An exposed β-strand poses a double problem for a binder: its backbone offers hydrogen bonds that demand precise geometry, while its side chains may mix oily surface with charge. The PRC-barrel domain-containing protein of Caballeronia sordidicola presented such a site to a 94-residue minibinder. All structures here were predicted, and binding outcomes were computed from them, not measured.

The target sequence was: MKGCHIRAADGSIGHVSGFIFDDVAWVIRYLTVDTRNWWPGGKEVLLATQWLSGTDWFDSTVSTDLTRDAIRNSPAYDDAVLLTRDYEKTLHGFYGKQAYWSESDTESLLSHIGESAP

The starting binder was: MLFYVEFTIDGKTIYVLIKAKDDNKAPSGVVFLSKDGFEFIRAEEYPYPDLNSEEDAKRLAKELYGDKAESEFEARQAKVVKKENGRYLWLVRL

Predicted structure:
């Protein structure tokens, strides 16, 4: 997995630098992708494993139908801070992808009514 | 604590994720990375000694897979990046 390149729909962009593991679902939720060798001012980003179209560990390649431009412009990931649900919502919303999480407080409509004066 | 142990079997890279238990839980899974994608292999409950270091995790991986491993074992400790309702997300740096 270390050094695997990301093959986007329109070319390579970045390589796998790590992953984020969910200890309740027991799955990998995201790959961390380092794009800094692909252009000046590059950044680290997250790709959900559900957005991958394939993996070829013998060729050190991880494929996605996302474009290079989309990955380049996605929200930056900073491991110096905790990964917030707001960040995850922004990231999934940026790509138009479904959440892997459920809103356990679907009944939070009551809290919205109670909190939303403005 | 969560540990991550890397080694090879049959020319494939294997990653074993070992979670230090609360008193009543054993590590419960193995993430298997192959050319066909990510696969989960559920491990049976095991009686474990205290799991307090990368060397402990490496020793456990050697006990479980040492006969089949084709490489040295590399162990690292994962970092918590999210805490939510008894769930942690763990960052593993490669």
């Amino acid at each position: 997995m270390k050094g695997c390149h990301i093959r986007a729909a329109d070319g390579s962009i970045g390589h796998v630098s790590g992953f984020i593991f969910d200890d309740v679902a027991w799955v990998i939720r995201y790959l961390t992708v380092d794009t800094r060798n692909w252009w000046p001012g590059g950044k680290e980003v997250l790709l959900a494993t559900q957005w991958l179209s394939g993996t070829d560990w013998f060729d050190s390649t991880v494929s996605t139908d996302l474009t290079r431009d989309a990955i380049r412009n996605s929200p930056a990931y900073d491991d110096a801070v905790l990964l917030t649900r707001d960040y995850e919502k922004t990231l999934h919303g940026f790509y138009g992808k479904q959440a892997y999480w459920s809103e356990s407080d679907t009944e939070s409509l009551l809290s919205h009514i109670g909190e939303s004066a403005p | 604590m969560l540990f991550y142990v890397e080694f090879t079997i049959d020319g494939k890279t294997i990653y074993v994720l070992i979670k230090a238990k609360d008193d009543n839980k054993a590590p419960s899974g193995v993430v298997f990375l192959s050319k066909d994608g990510f696969e989960f292999i559920r491990a049976e409950e095991y009686p474990y000694p205290d799991l307090n270091s990368e060397e402990d995790a490496k020793r456990l991986a050697k006990e479980l897979y040492g006969d089949k491993a084709e490489s040295e074992f590399e162990a690292r400790q994962a970092k918590v990046v999210k805490k939510e309702n008894g769930r942690y997300l763990w960052l593993v740096r490669l």

At the outset, binder Trp90, Val92 and Leu94 paired their backbones with target Phe21, Phe19 and Ser17. Binder Leu17 lay against both phenylalanines, and binder Lys19, Arg87 and Arg93 met target carboxylates. Each trial altered the parent, meaning the best design up to that point, and only improvements were carried forward.

Trial 1 introduced Leu89Met/Leu94Thr, and the variant was predicted to bind more strongly than the parent. Met89 kept the leucine's contacts with target Ile20 and Asp22 and also reached Phe21, Arg29 and Tyr100. Thr94 gave up target Met1 but preserved the backbone bond to Ser17. The longer, flexible methionine plausibly filled its site better, although neither mutation was tested alone. Both were carried forward.

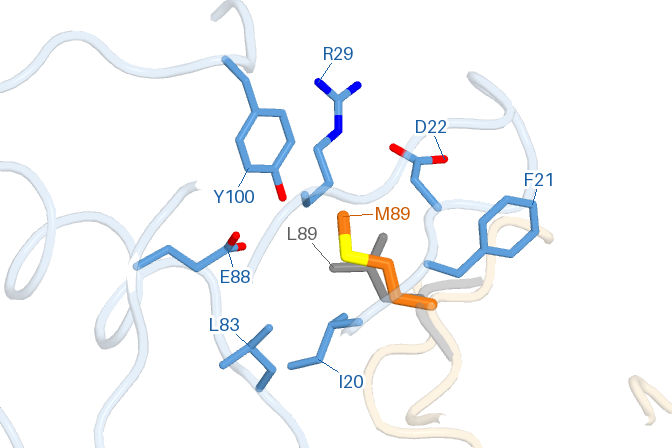
Leu89Met near target Ile20, Phe21, Arg29 and Tyr100, with the old side chain gray, the new one orange and target residues blue. The close-ups each come from a single predicted structure, whose polar contacts are dashed; the text counts only contacts that most of the models share.

Trial 2, Lys19Ala/Val92Thr, gave what was modelled as a far poorer binder than the parent. Alanine abolished the salt bridge to target Asp23. Thr92 retained its backbone bond to target Phe19 but no longer nestled against that residue. Threonine resembles valine in shape, so its hydroxyl may have suited the aromatic neighbour less well than a methyl group.

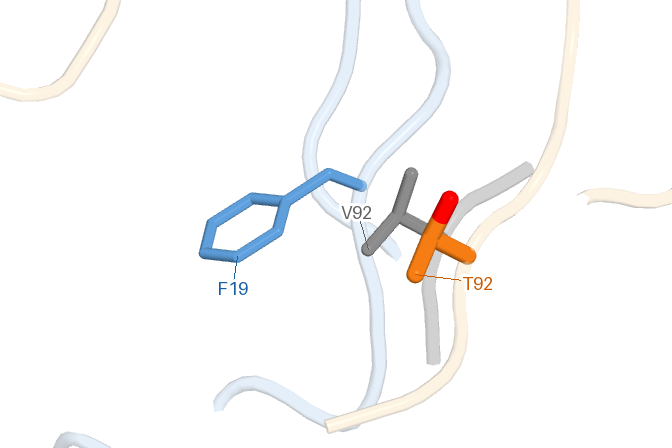
Val92Thr beside target Phe19.

In trial 3, the computed affinity of Pro27Ala/Lys79Val/Arg87Asp came out far behind the parent's. No reliable binding arrangement emerged, leaving only the old contacts as evidence: Lys79 had bonded to target Asp79, Arg87 had rested on target Val24, and Pro27 had lacked a steady partner. Removing two positive charges and adding a negative one may have disfavoured this acidic surface.

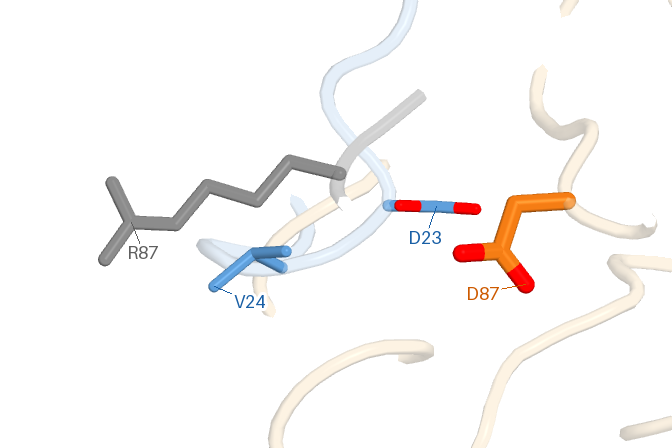
Arg87Asp near target Asp23 and Val24, with the variant laid onto the parent's pose.

Given Leu2Lys/Phe40Trp/Arg93Pro in trial 4, the binder was expected to bind worse. Lys2 traded packing against target Phe21 for a salt bridge to Asp23, and Trp40 shifted from target Trp26 to Phe19 and Ile28. Pro93 lost the arginine's links to target Thr32, Glu44 and Asp79. Proline also lacks an amide hydrogen and may have distorted the pairing strand.

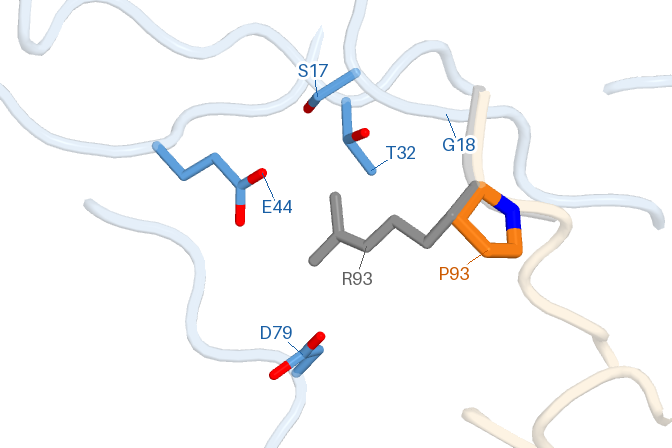
Arg93Pro among target Ser17, Gly18, Thr32, Glu44 and Asp79.

With Leu33Ile/Phe40Asn/Val81Phe in trial 5, the target was predicted to be held more weakly. Ile33 kept target Ile28 but lost Phe19, and Asn40 left target Trp26. Phe81 added contact with target Tyr77 yet forfeited the backbone bond to Leu83, suggesting that the bulky ring pushed the main chains apart.

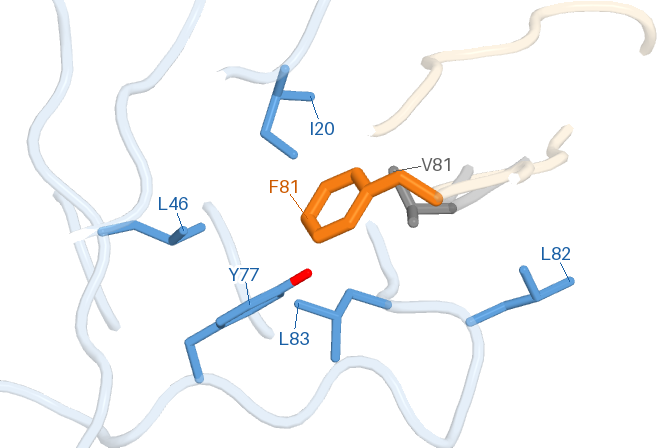
Val81Phe near target Ile20, Tyr77 and Leu83.

The Ser28Val/Ala43Asn variant of trial 6 showed stronger predicted binding than the parent. Direct contacts did not explain this: binder position 28 still only grazed target Trp26, and position 43 still had no steady partner. Elsewhere, binder Val31 gained target Ile28, while binder Ser34 and Gly37 made backbone hydrogen bonds to target Thr55, perhaps through a small settling of the sheet. This variant became the parent.

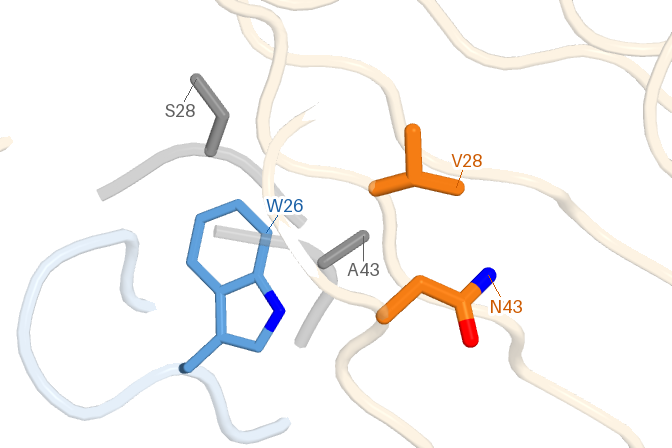
Ser28Val/Ala43Asn and target Trp26, with the old binder laid onto the new pose.

Trial 7 placed Leu2Lys/Leu33Val/Trp90Ile in the binder, which was predicted to be far poorer for it. The variant could not be placed on the target with confidence. In the parent, Leu2 had touched target Phe21, Leu33 had met target Met1 and Cys4, and Trp90 had both covered and hydrogen-bonded to target Asp23. Isoleucine offers neither the indole's broad face nor its donor, one possible source of the loss.

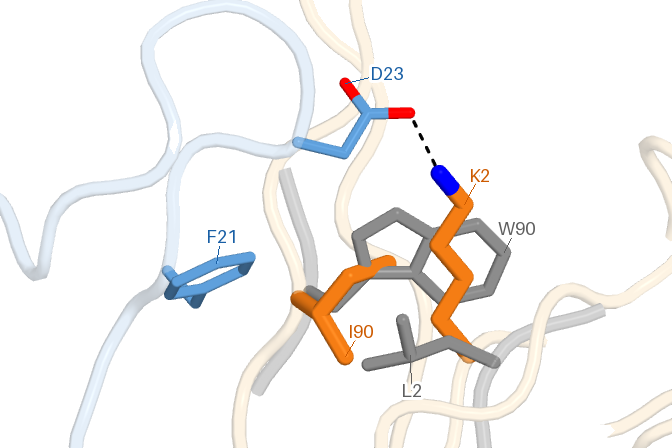
Trp90Ile and Leu2Lys with target Phe21 and Asp23.

In trial 8, the modelled affinity of Phe40Gln/Arg93Glu came out about even with the parent's. Gln40 exchanged target Phe21 and Trp26 for Val27. Glu93 lost the bonds to target Thr32, Glu44 and Asp79 and brought like charge near Asp79. New contacts from binder Leu33 and Ser34 to target Trp57 may have compensated. The arginine thus appeared dispensable, so its lost salt bridges were an insufficient explanation for trial 4.

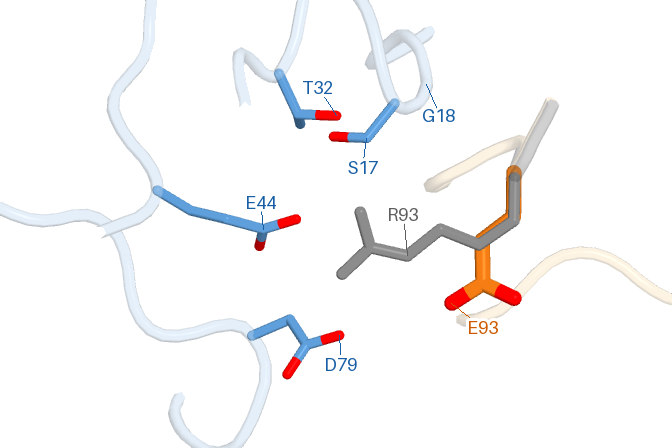
Arg93Glu near target Thr32, Glu44 and Asp79.

When trial 9 gave the binder Asp10Lys/Lys82Gly, it was expected to bind much as before. Position 10 lost only a glancing touch on target Trp57. Gly82 surrendered a salt bridge to target Glu88 but also removed a positive charge from beside target Arg85, and these effects may have cancelled.

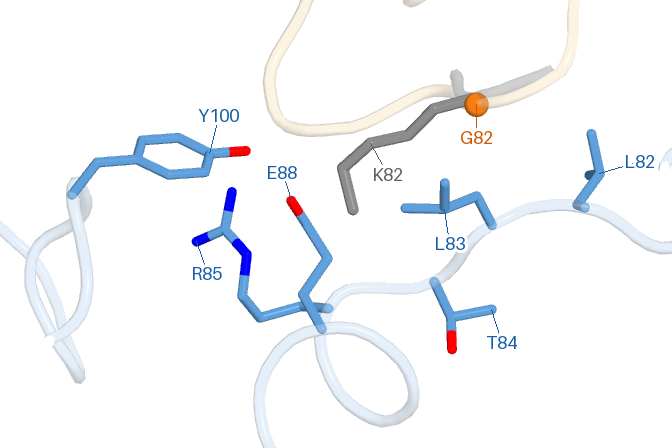
Lys82Gly near target Leu83, Arg85 and Glu88.

With Gly29Ala/Phe38Leu/Met89Tyr in trial 10, the target was computed to be held about equally tightly. Ala29 settled against target Trp26, whereas Leu38 kept only target Leu31 from a broader patch. Tyr89 lost target Phe21 but retained Ile20, Asp22 and Arg29 and hydrogen-bonded to Tyr100. Gains and losses seemed to balance, and the parent stayed.

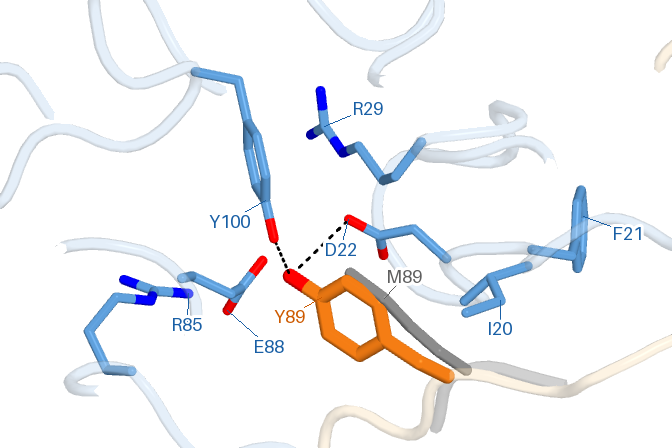
Met89Tyr among target Ile20, Asp22, Arg29 and Tyr100.

The Tyr15Trp/Phe40Lys/Leu91His variant of trial 11 was predicted to show far weaker binding than the parent. Trp15 lost target Phe19 and merely brushed Met1, while Lys40 abandoned target Phe21 and Trp26. His91 added contacts with target Ile20 and Thr32 and a hydrogen bond to Asp79, but these apparently could not repay the loss of aromatic packing.

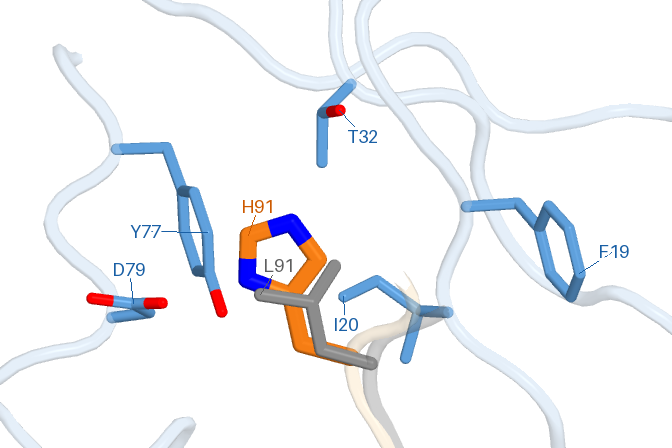
Leu91His near target Ile20, Thr32 and Asp79.

Trial 12, Lys12Phe/Lys79His/Val81Ala, yielded a binder modelled as on par with the parent. Phe12 lost target Trp57, and His79 lost both links to target Asp79. Ala81, unlike the earlier phenylalanine, kept the backbone bond to target Leu83 as well as contact with Ile20. A small residue seemed sufficient there, and the tolerated loss of Lys79 pointed toward the other mutations in trial 3.

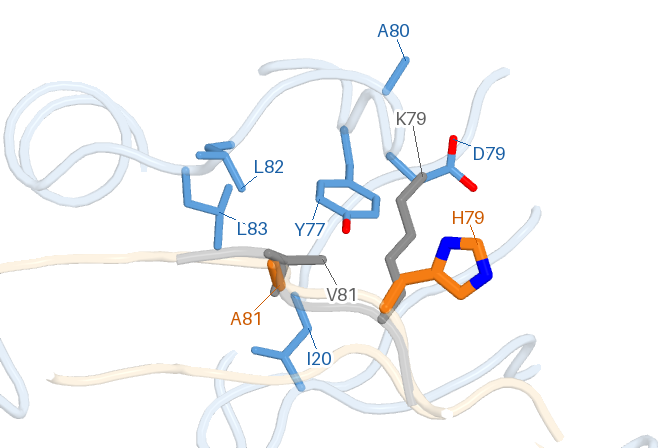
Val81Ala and Lys79His near target Ile20, Asp79 and Leu83.

In trial 13, the predicted affinity of Asp36Lys/Phe40Leu/Tyr88Pro came out ahead of the parent's. Leu40 kept target Phe21 and Trp26 and added Ile28, while position 36 still only skimmed target Thr55. Pro88 gave up backbone bonds to target Asp23 but may have stiffened its loop. Closer hydrophobic fit or a more positive charge could also have helped; the contributions were not separable. All three mutations entered the parent.

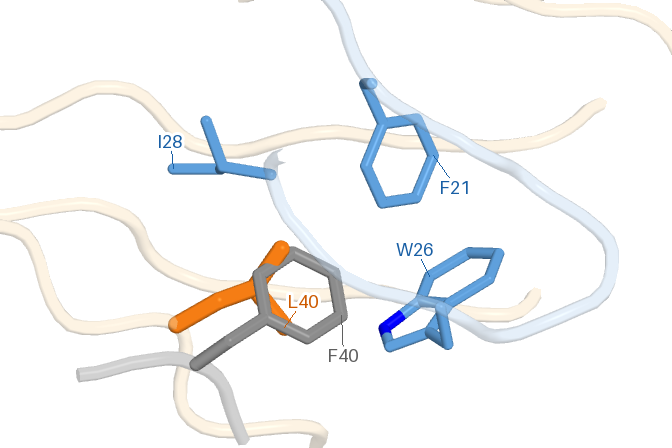
Phe40Leu against target Phe21, Trp26 and Ile28.

Given Met89Gln/Leu91Thr in trial 14, the binder was expected to bind worse than this new parent. Gln89 hydrogen-bonded to target Tyr100 but lost the methionine's packing with Phe21, Arg29 and Tyr100, and Thr91 no longer rested on target Asp79. The added polar bonding probably did not make up for the nonpolar contact removed.

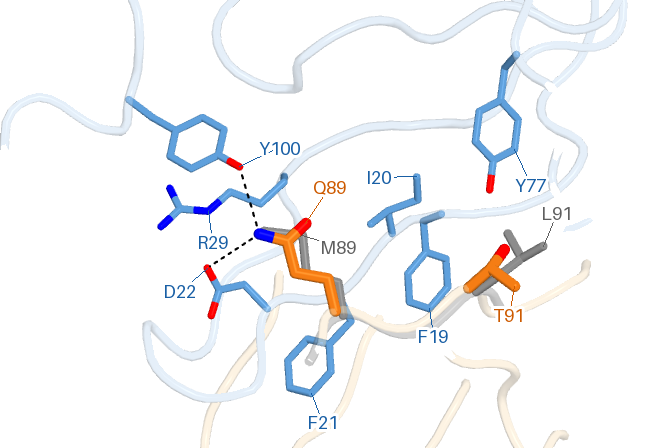
Met89Gln/Leu91Thr near target Phe19, Ile20, Arg29, Tyr77 and Tyr100.

With Leu2Glu/Lys12Ala/Glu84Tyr in trial 15, the modelled hold on the target was far weaker. Glu2 left target Phe21 and set a carboxylate near Asp23. Ala12 lost its contacts with target Trp57, and Tyr84 scarcely reached target Arg85, whose backbone the glutamate had bonded. Since Lys12 had been replaced before without evident cost, repulsion and lost packing at position 2 were plausible contributors.

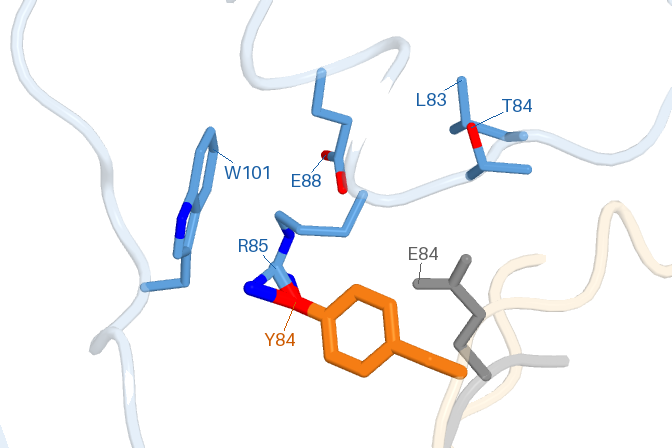
Glu84Tyr near target Thr84, Arg85 and Glu88.

The Leu17Asn/Arg87Asn/Val92Ile variant of trial 16 showed far weaker computed binding than the parent. Asn17 withdrew from target Phe19 and only grazed Phe21. Asn87 kept target Val24 but lost the salt bridge to Asp22. Ile92 preserved the valine's contacts with target Phe19, making the two asparagines the likelier causes.

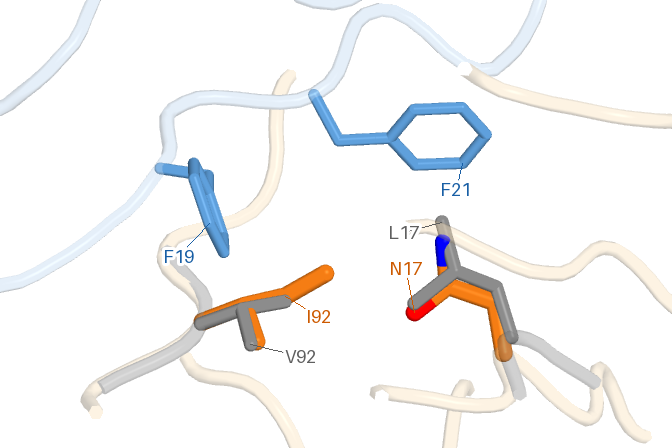
Val92Ile and Leu17Asn beside target Phe19 and Phe21.

The best design overall came from trial 13. It carried Ser28Val/Asp36Lys/Phe40Leu/Ala43Asn/Tyr88Pro/Leu89Met/Leu94Thr and was predicted to bind far better than the starting binder, through a confidently modelled interface.

Its sequence was: MLFYVEFTIDGKTIYVLIKAKDDNKAPVGVVFLSKKGFELIRNEEYPYPDLNSEEDAKRLAKELYGDKAESEFEARQAKVVKKENGRPMWLVRT

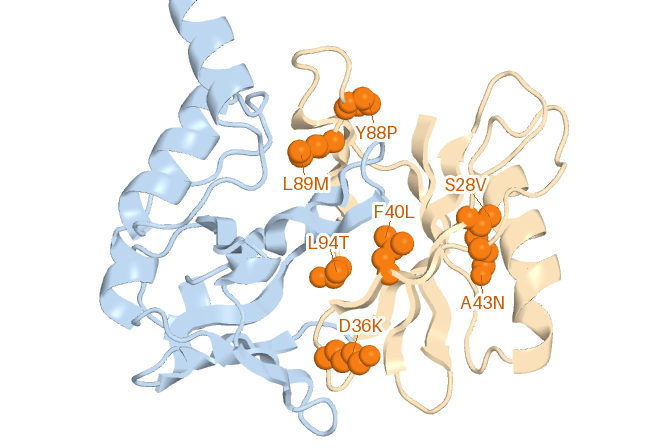
The whole final complex, with the target pale blue, the binder pale orange and side chains that differ from the start as orange spheres.

The predictions favoured a binder that paired its backbone with the target through positions 81, 90, 92 and 94 and covered target Phe19, Phe21, Trp26 and Ile28 with largely nonpolar side chains. Binder Leu2, Tyr15, Leu17, Leu40 and Val92 supplied much of that cover. Position 89 suited a long hydrophobic residue such as methionine, with tyrosine tolerated, and position 81 a small one, valine or alanine. Target Asp22 and Asp23 were best met by the charges of binder Arg87 and Lys19 and the indole of Trp90, whereas salt bridges from binder positions 79, 82 and 93 appeared expendable.

Because mutations always came in groups, these preferences remained inferences. With that limit, the predictions argued against charge at binder position 2, polar replacements at 17, 91 or 92, loss of Arg87 or Trp90, bulk at 81, and proline within the pairing strand, although the loop just before it accepted one.